User: The target is the sensory rhodopsin transducer from uncultured Acetatifactor sp.

Target sequence: MSEIGYKHYMFVDGDLPGNGEDPELPGHEALMITNRHDRDAHIRVTLYFEDREPVEGLHITVPARRVVCHRTDLPFGEEGCRIPFGQYSLELESDIPVCASFGRLDRRHDLGYYVTGYCAV

Starting minibinder sequence: SALVKQLVAWAMSFQKVRYRNKLERSDPKEFDVDANLAELRKEAKKQVLRDARKLHKTVDEKEVDRELDKAVAAYRPEAERMLARALQ

Folding the sequences together gives this model.
């Protein structure tokens, strides 16, 4: 049986803000993480940017046997860090294997669509 | 304005993480708080102005400067405490 989940991910396609002109139908971005294990997962996050040095030292916790949703367009991580607008990538380093995906709903130009990221080893 | 205060608070939340990371990678005996807070302010201002442009909003740069001065002054005691702990 293949092992499910990985300890290291790169999601390459963050891009803020995703909002359009309709405040009742805003865009958003979310990092979804499922922890199948019976202990909490502790994840370090590094952000990469097109025009500045990476930022390390962000943290998230995924409780045992739970899924969490972390909005990247809101205060992010245990540090409450607002990610600057523009393009960026997220690197995750988990102390135990987790299943993760990243998705965007981009409402700019009055269009609604969903773009998901991918995971890697 | 409420927008300027929000953008400054957002920029500070990000730049404080960057500041902490730099201190952690530095020799604390050589870490200059004044120089690094000046760099933090400079980068925070660039972020505020870029974020405003991304929102298609105009902000008063003099107001941005006033709000940044207040935010950096408010952060300085924590920055100094972090260095003091690193020197122990």
């Amino acid at each position: 049986m293949s092992e499910i989940g990985y300890k290291h991910y790169m999601f390459v396609d963050g891009d803020l803000p995703g909002n359009g002109e309709d405040p009742e139908l805003p865009g958003h971005e979310a990092l979804m993480i499922t922890n199948r294990h019976d202990r909490d997962a502790h994840i370090r996050v590094t952000l990469y940017f097109e025009d500045r040095e990476p930022v390390e030292g962000l943290h998230i916790t995924v409780p045992a046997r739970r899924v969490v949703c972390h909005r990247t367009d809101l205060p992010f991580g245990e540090e409450g860090c607002r990610i600057p607008f523009g393009q960026y990538s997220l690197e995750l380093e988990s102390d135990i294997p987790v299943c993760a995906s990243f998705g965007r709903l981009d409402r700019r130009h009055d269009l609604g669509y969903y773009v998901t990221g991918y995971c890697a080893v | 304005s409420a927008l300027v205060k929000q953008l400054v608070a957002w920029a500070m939340s990000f730049q404080k993480v960057r500041y902490r990371n730099k201190l952690e990678r530095s020799d604390p005996k050589e870490f200059d708080v004044d120089a690094n807070l000046a760099e933090l302010r400079k980068e925070a201002k660039k972020q505020v102005l870029r974020d405003a442009r991304k929102l298609h909003k105009t902000v008063d740069e003099k107001e941005v400067d006033r709000e940044l001065d207040k935010a950096v002054a408010a952060y300085r005691p924590e920055a100094e405490r972090m260095l003091a702990r690193a020197l122990q």

Reply: Every structure and every effect on binding here is a computational prediction, not a measurement.

User: Is R50K in the binder an upgrade over the starting design?

Reply: No, it's predicted to be a sideways move, so the start remains the working design. On helix 2, R50 forms salt bridges with target E50 and D51, close to the like-charged target R52. Lysine stays near that positive charge and bridges only to target D51, suggesting the other bridge is dispensable.

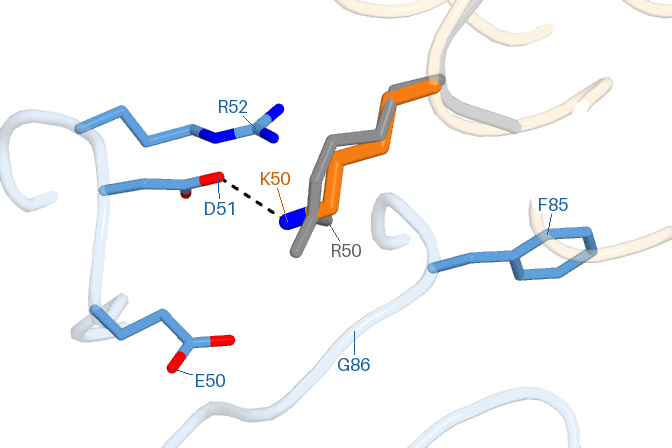
R50K near target E50, D51, R52, F85 and G86, with the old side chain gray, the new one orange and target residues blue. Dashes in these pictures mark polar contacts in a single prediction; a bond that most other predictions lack is treated as absent in the text.

User: Tighter or looser binding after binder edits W10Y and D51V?

Reply: Much looser, by prediction. W10, on helix 1, rests against target R82 and F85, while D51, on helix 2, touches that phenylalanine and hydrogen-bonds to its backbone. The variant can't be placed reliably. A smaller ring or the loss of a polar side chain could be responsible.

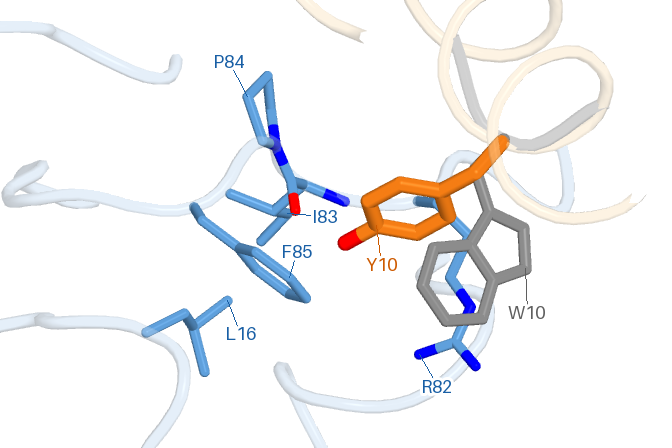
W10Y overlaid on the earlier pose, with target L16, R82, I83, P84 and F85.

User: How does L55Y alter the interaction with the target?

Reply: The predicted interaction is diminished. L55, on helix 2, makes a hydrophobic contact with target F85. Tyrosine may be too bulky or polar there, though its position is uncertain.

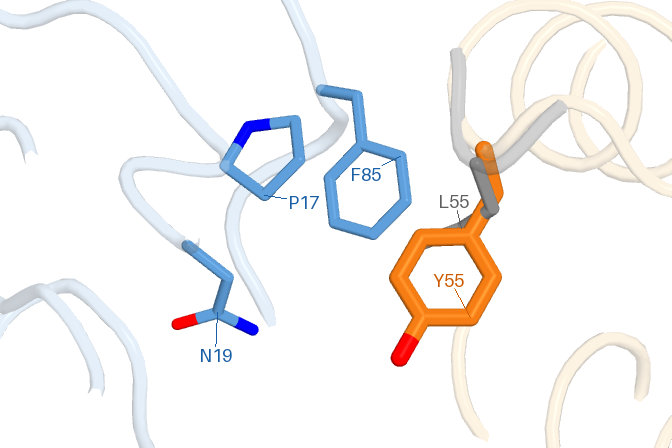
L55Y beside target P17, N19 and F85.

User: Can the N21V and D51G variant out-bind the working design?

Reply: No, it's expected to fall far short. N21, on helix 1, hydrogen-bonds to the backbone of target E56, as binder D51 does to target F85. No dependable pose emerges. Neither new side chain can hydrogen-bond, and glycine may also weaken the helix, but the effects can't be separated.

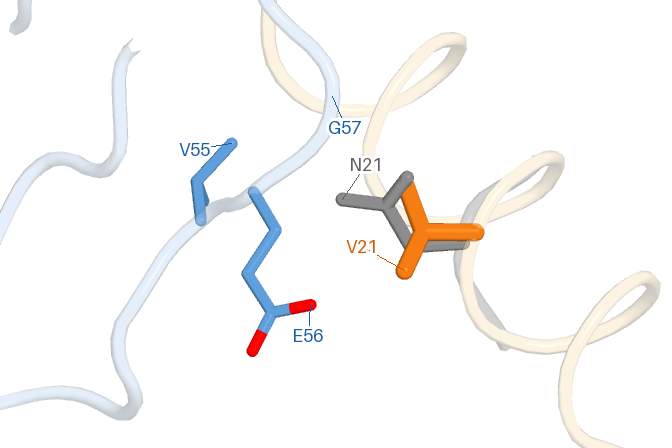
N21V overlaid on the earlier pose, with target V55, E56 and G57.

User: Would you expect V17T to destabilise the complex?

Reply: Yes, I'd expect it to be greatly destabilised. V17, on helix 1, nestles against target V55, L58 and C81. The variant's placement is unclear, but threonine is about valine's size, so the likely problem is a hydroxyl facing a hydrophobic patch.

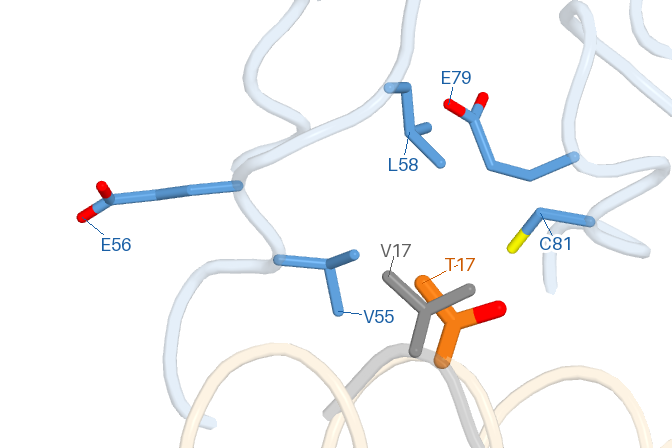
V17T among target V55, E56, L58, E79 and C81.

User: Do F14L and D51E make this a better binder?

Reply: No, a worse one, as modelled. F14, on helix 1, lies against target F49, V55, C81 and P84. Leucine may fill that space less well, while glutamate lengthens the acid beside target F85. With paired edits and no trustworthy pose, neither can be singled out.

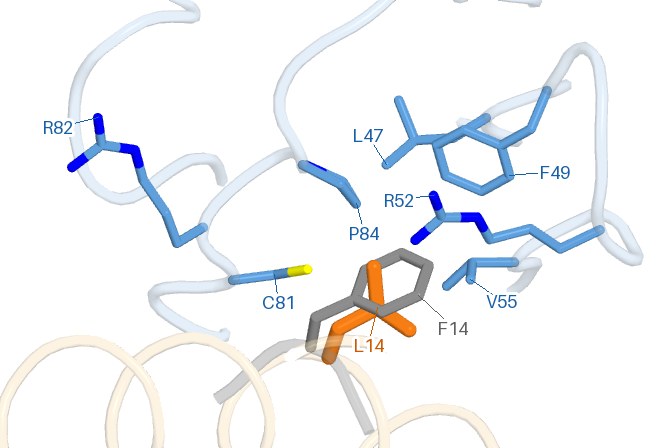
F14L with target residues including F49, V55, C81 and P84.

User: Is W10E with D51E an upgrade for binding?

Reply: Yes, a large predicted upgrade, and it becomes the working design. E10 gives up tryptophan's contact with target F85 but stays against target R82, now forming a salt bridge. E51 also bridges to that arginine while retaining its packing and backbone hydrogen bond at target F85. Binder R50 loses its salt bridges. Pairing acids with the target's arginine plausibly explains the gain, though the edits share the credit.

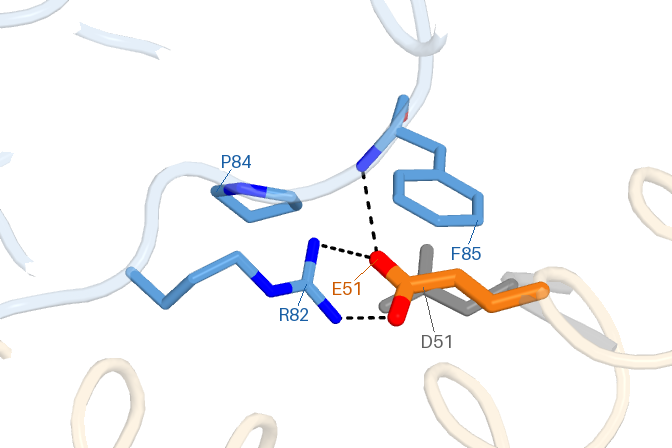
D51E beside target R82, P84 and F85.

User: Tighter or looser after E51I?

Reply: Far looser, the prediction says, with no settled pose. Isoleucine can't reproduce E51's salt bridge to target R82 or its hydrogen bond to the backbone of target F85. Hydrophobic contact alone seems insufficient here.

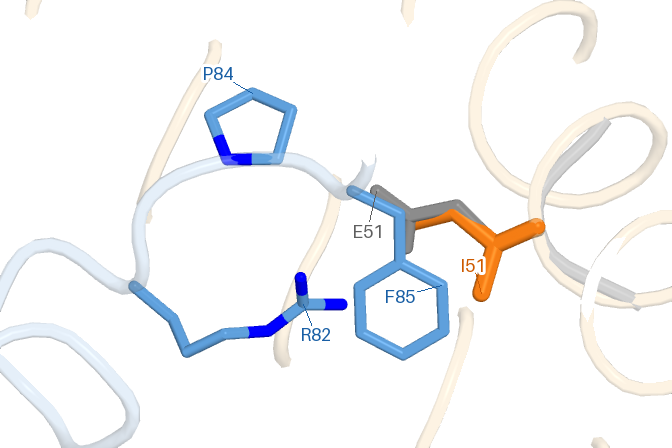
E51I overlaid on the earlier pose, with target R82, P84 and F85.

User: State how K54Y with Y75F alters the interaction.

Reply: The computed interaction is enhanced, and both edits carry forward. On helix 2, K54 touches target F85, whereas Y54 also reaches target P17. An aromatic ring suits those nonpolar rings. Position 75, on helix 3, makes no lasting target contact either way, but this round can't exclude a contribution from it.

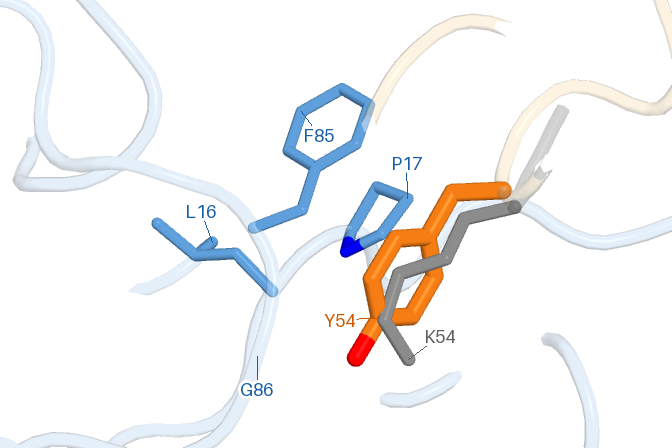
K54Y with target L16, P17, F85 and G86.

User: Can V17I with R20Y out-bind the working design?

Reply: No, it's predicted to fall well short. V17 occupies the hydrophobic patch around target L58, and R20, also on helix 1, hydrogen-bonds to the backbone of target G57. The variant has no reliable placement. Isoleucine might fit poorly, tyrosine might forfeit that bond, or both.

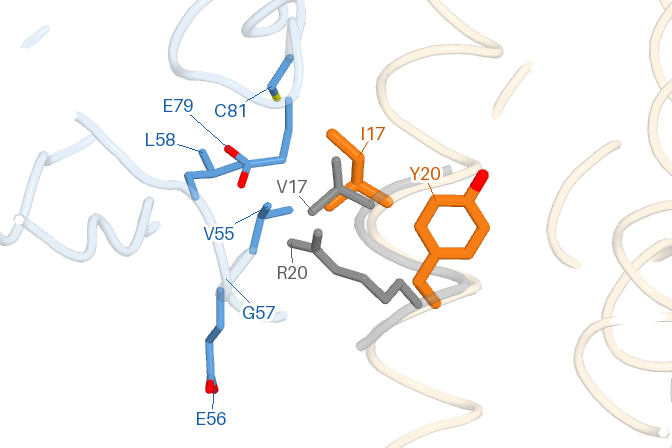
V17I and R20Y near target V55, E56, G57, L58, E79 and C81.

User: Would you expect E10K to destabilise the complex?

Reply: Yes, severe destabilisation is predicted. E10 pairs with target R82, and lysine reverses its charge. Repulsion is the natural inference, although the new pose is too uncertain to show it.

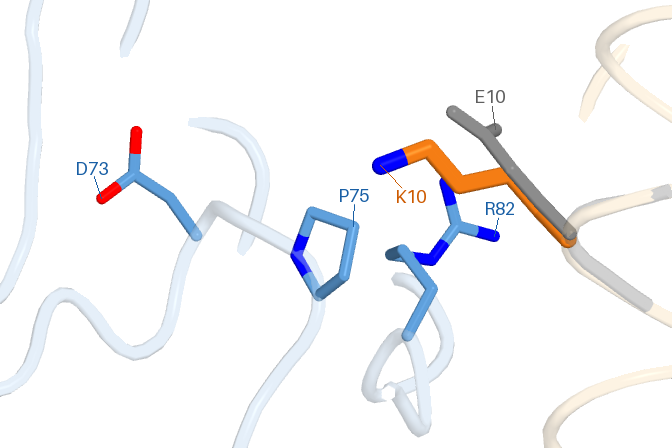
E10K overlaid on the earlier pose, with target D73, P75 and R82.

User: Does R18V make this a better binder?

Reply: Yes, it's predicted to, and V18 joins the working design. On helix 1, R18 leans on target V55, while valine only grazes target R52 and V55. Binder E51 also loses its salt bridge to target R82. These contacts don't explain the gain.

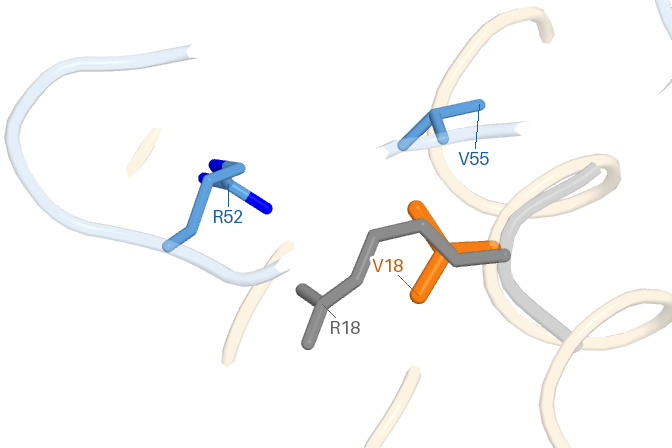
R18V beside target R52 and V55.

User: Is F14Q with R20M an upgrade?

Reply: No, it's a steep predicted downgrade. Q14 keeps F14's contacts with target F49, V55 and C81 but loses target R52 and P84, and M20 drops the hydrogen bond to target G57. Elsewhere, some contacts form, but binder V17 leaves target C81 and binder Y54 leaves target P17. Losing the ring and the bond together probably unsettles the wider interface.

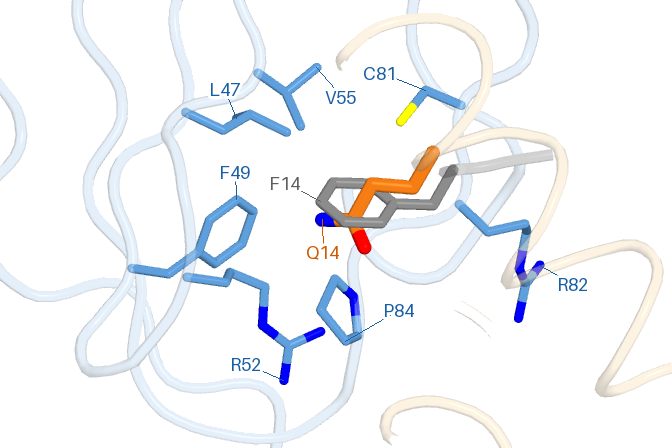
F14Q with target residues including F49, R52, V55, C81 and P84.

User: Tighter or looser after S13H and L55E?

Reply: Much looser, as computed. S13, on helix 1, hydrogen-bonds to the backbone of target R82, and L55 sits against target F85. No clear pose emerges. Histidine may crowd the first site, and glutamate would bring charge to the hydrophobic second.

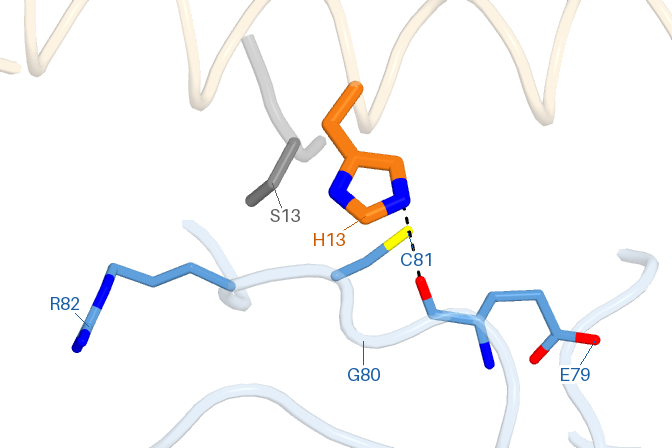
S13H near target E79, G80, C81 and R82.

User: How do E10D and V17L alter the interaction?

Reply: They leave the predicted interaction essentially unaltered and aren't kept. D10 preserves the salt bridge to target R82. L17 covers target V55, L58 and C81 as valine does, and also reaches target E79. Conserving the acid and the hydrophobe appears to be enough.

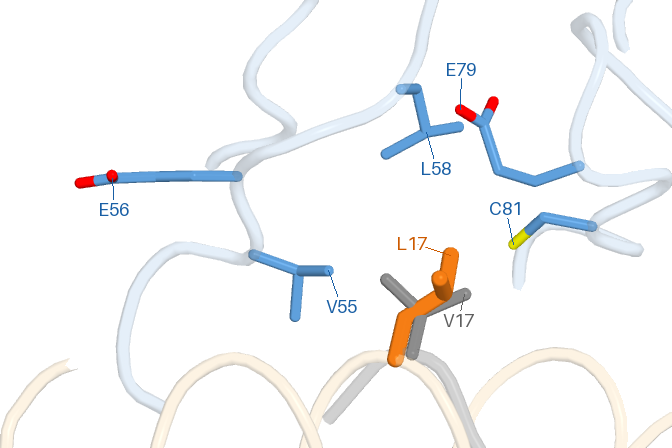
V17L among target V55, E56, L58, E79 and C81.

User: Can Q15L with R50T out-bind the working design?

Reply: No, it's a predicted tie. Position 15, on helix 1, only brushes target R52 either way. T50 loses the hydrogen bond that R50 now makes to the backbone of target F85. Binder Y54 slips off target G86, while binder E51 regains its bridge to target R82, so the changes may cancel.

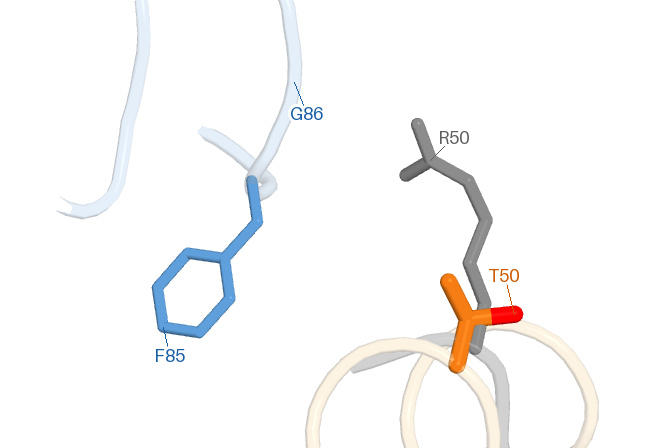
R50T beside target F85 and G86.

User: Would you expect S13M to destabilise the complex?

Reply: Yes, I'd expect a large loss of stability. Serine's hydrogen bond to the backbone of target R82 disappears, and methionine merely skims target E79, G80 and C81. This position seems to need a small, polar side chain.

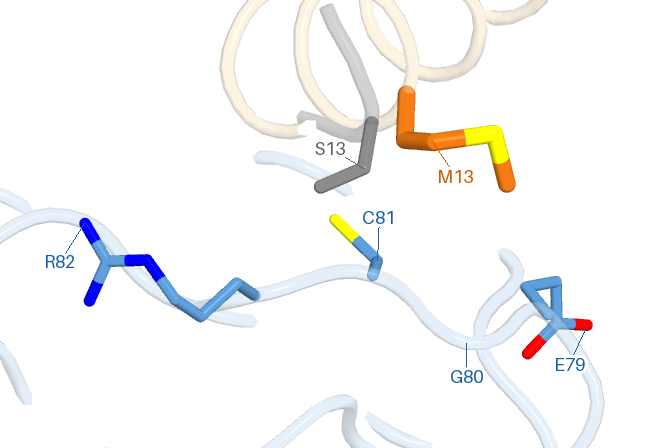
S13M near target E79, G80, C81 and R82.

User: Do R20H and H56Q make this a better binder?

Reply: No, a worse one, by prediction. The shorter H20 loses arginine's hydrogen bond to target G57 and finds no stable replacement. Binder position 56, in a loop, has no consistent target contact before or after. The lost bond is a plausible cause, though it isn't isolated.

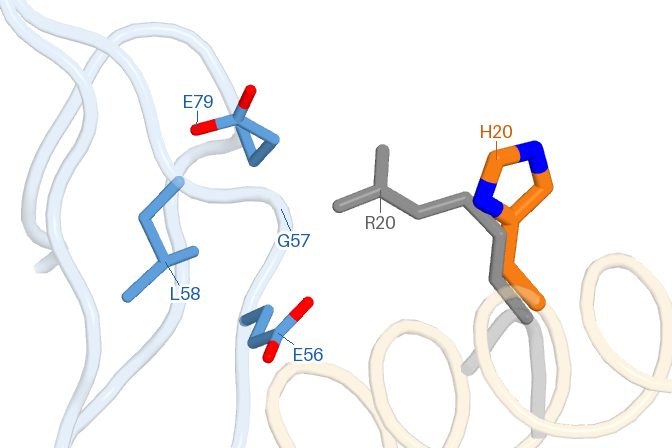
R20H with target E56, G57, L58 and E79.

User: Is R25K with L55I an upgrade?

Reply: No, it's modelled as a sideways move, so the working design stands. On helix 1, R25 forms a salt bridge with target E56, which K25 hardly reaches. I55 keeps leucine's contact with target F85. That suggests the bridge matters little and either aliphatic side chain fits.

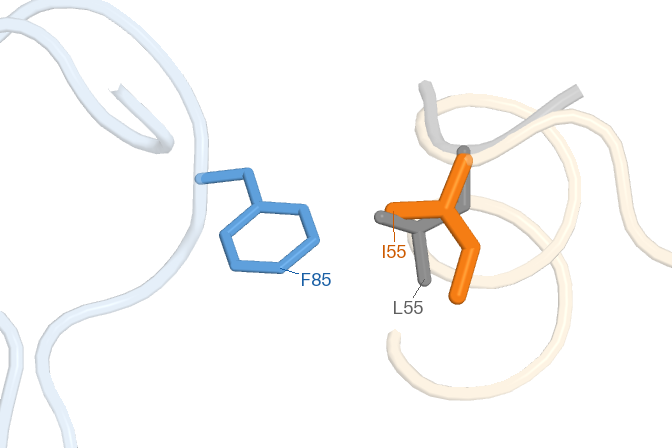
L55I beside target F85.

User: Which design comes out best, and what does this target want from a binder?

Reply: The best carries W10E, R18V, D51E, K54Y and Y75F. It's predicted to bind far better than the start, with a confidently modelled interface.

Final sequence: SALVKQLVAEAMSFQKVVYRNKLERSDPKEFDVDANLAELRKEAKKQVLREARYLHKTVDEKEVDRELDKAVAAFRPEAERMLARALQ

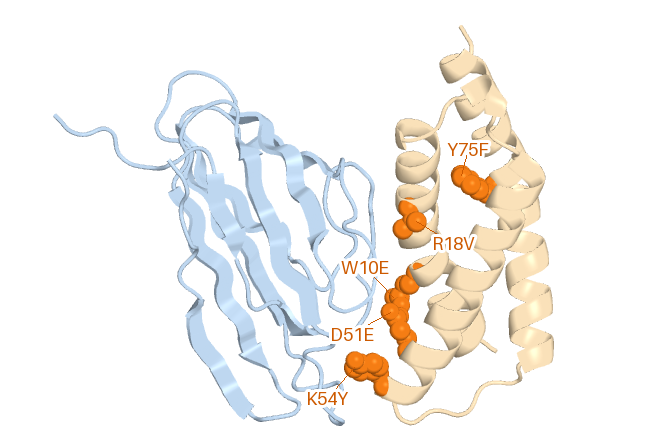
The whole final complex, with the target pale blue, the binder pale orange and side chains that differ from the start as orange spheres.

On binder helix 1, the predictions favor an acid at 10 facing target R82, and serine at 13 bonding to that residue's backbone. They favor phenylalanine at 14 and valine or leucine at 17 over the hydrophobic patch around target V55 and C81. Binder R20 and N21 add backbone hydrogen bonds to target G57 and E56, though their value is inferred only from paired edits. Valine is preferred to arginine at 18, for unclear reasons.

On helix 2, they favor surrounding target F85 with a hydrogen-bonding acid at 51, tyrosine at 54, and leucine or isoleucine at 55. Binder positions 15, 25 and 50 look more forgiving.

The predictions argue against positive charge at 10, bulk at 13, polarity at 17, a nonpolar side chain at 51 and tyrosine at 55. Paired edits also caution against losing the ring at 14 or placing charge at 55.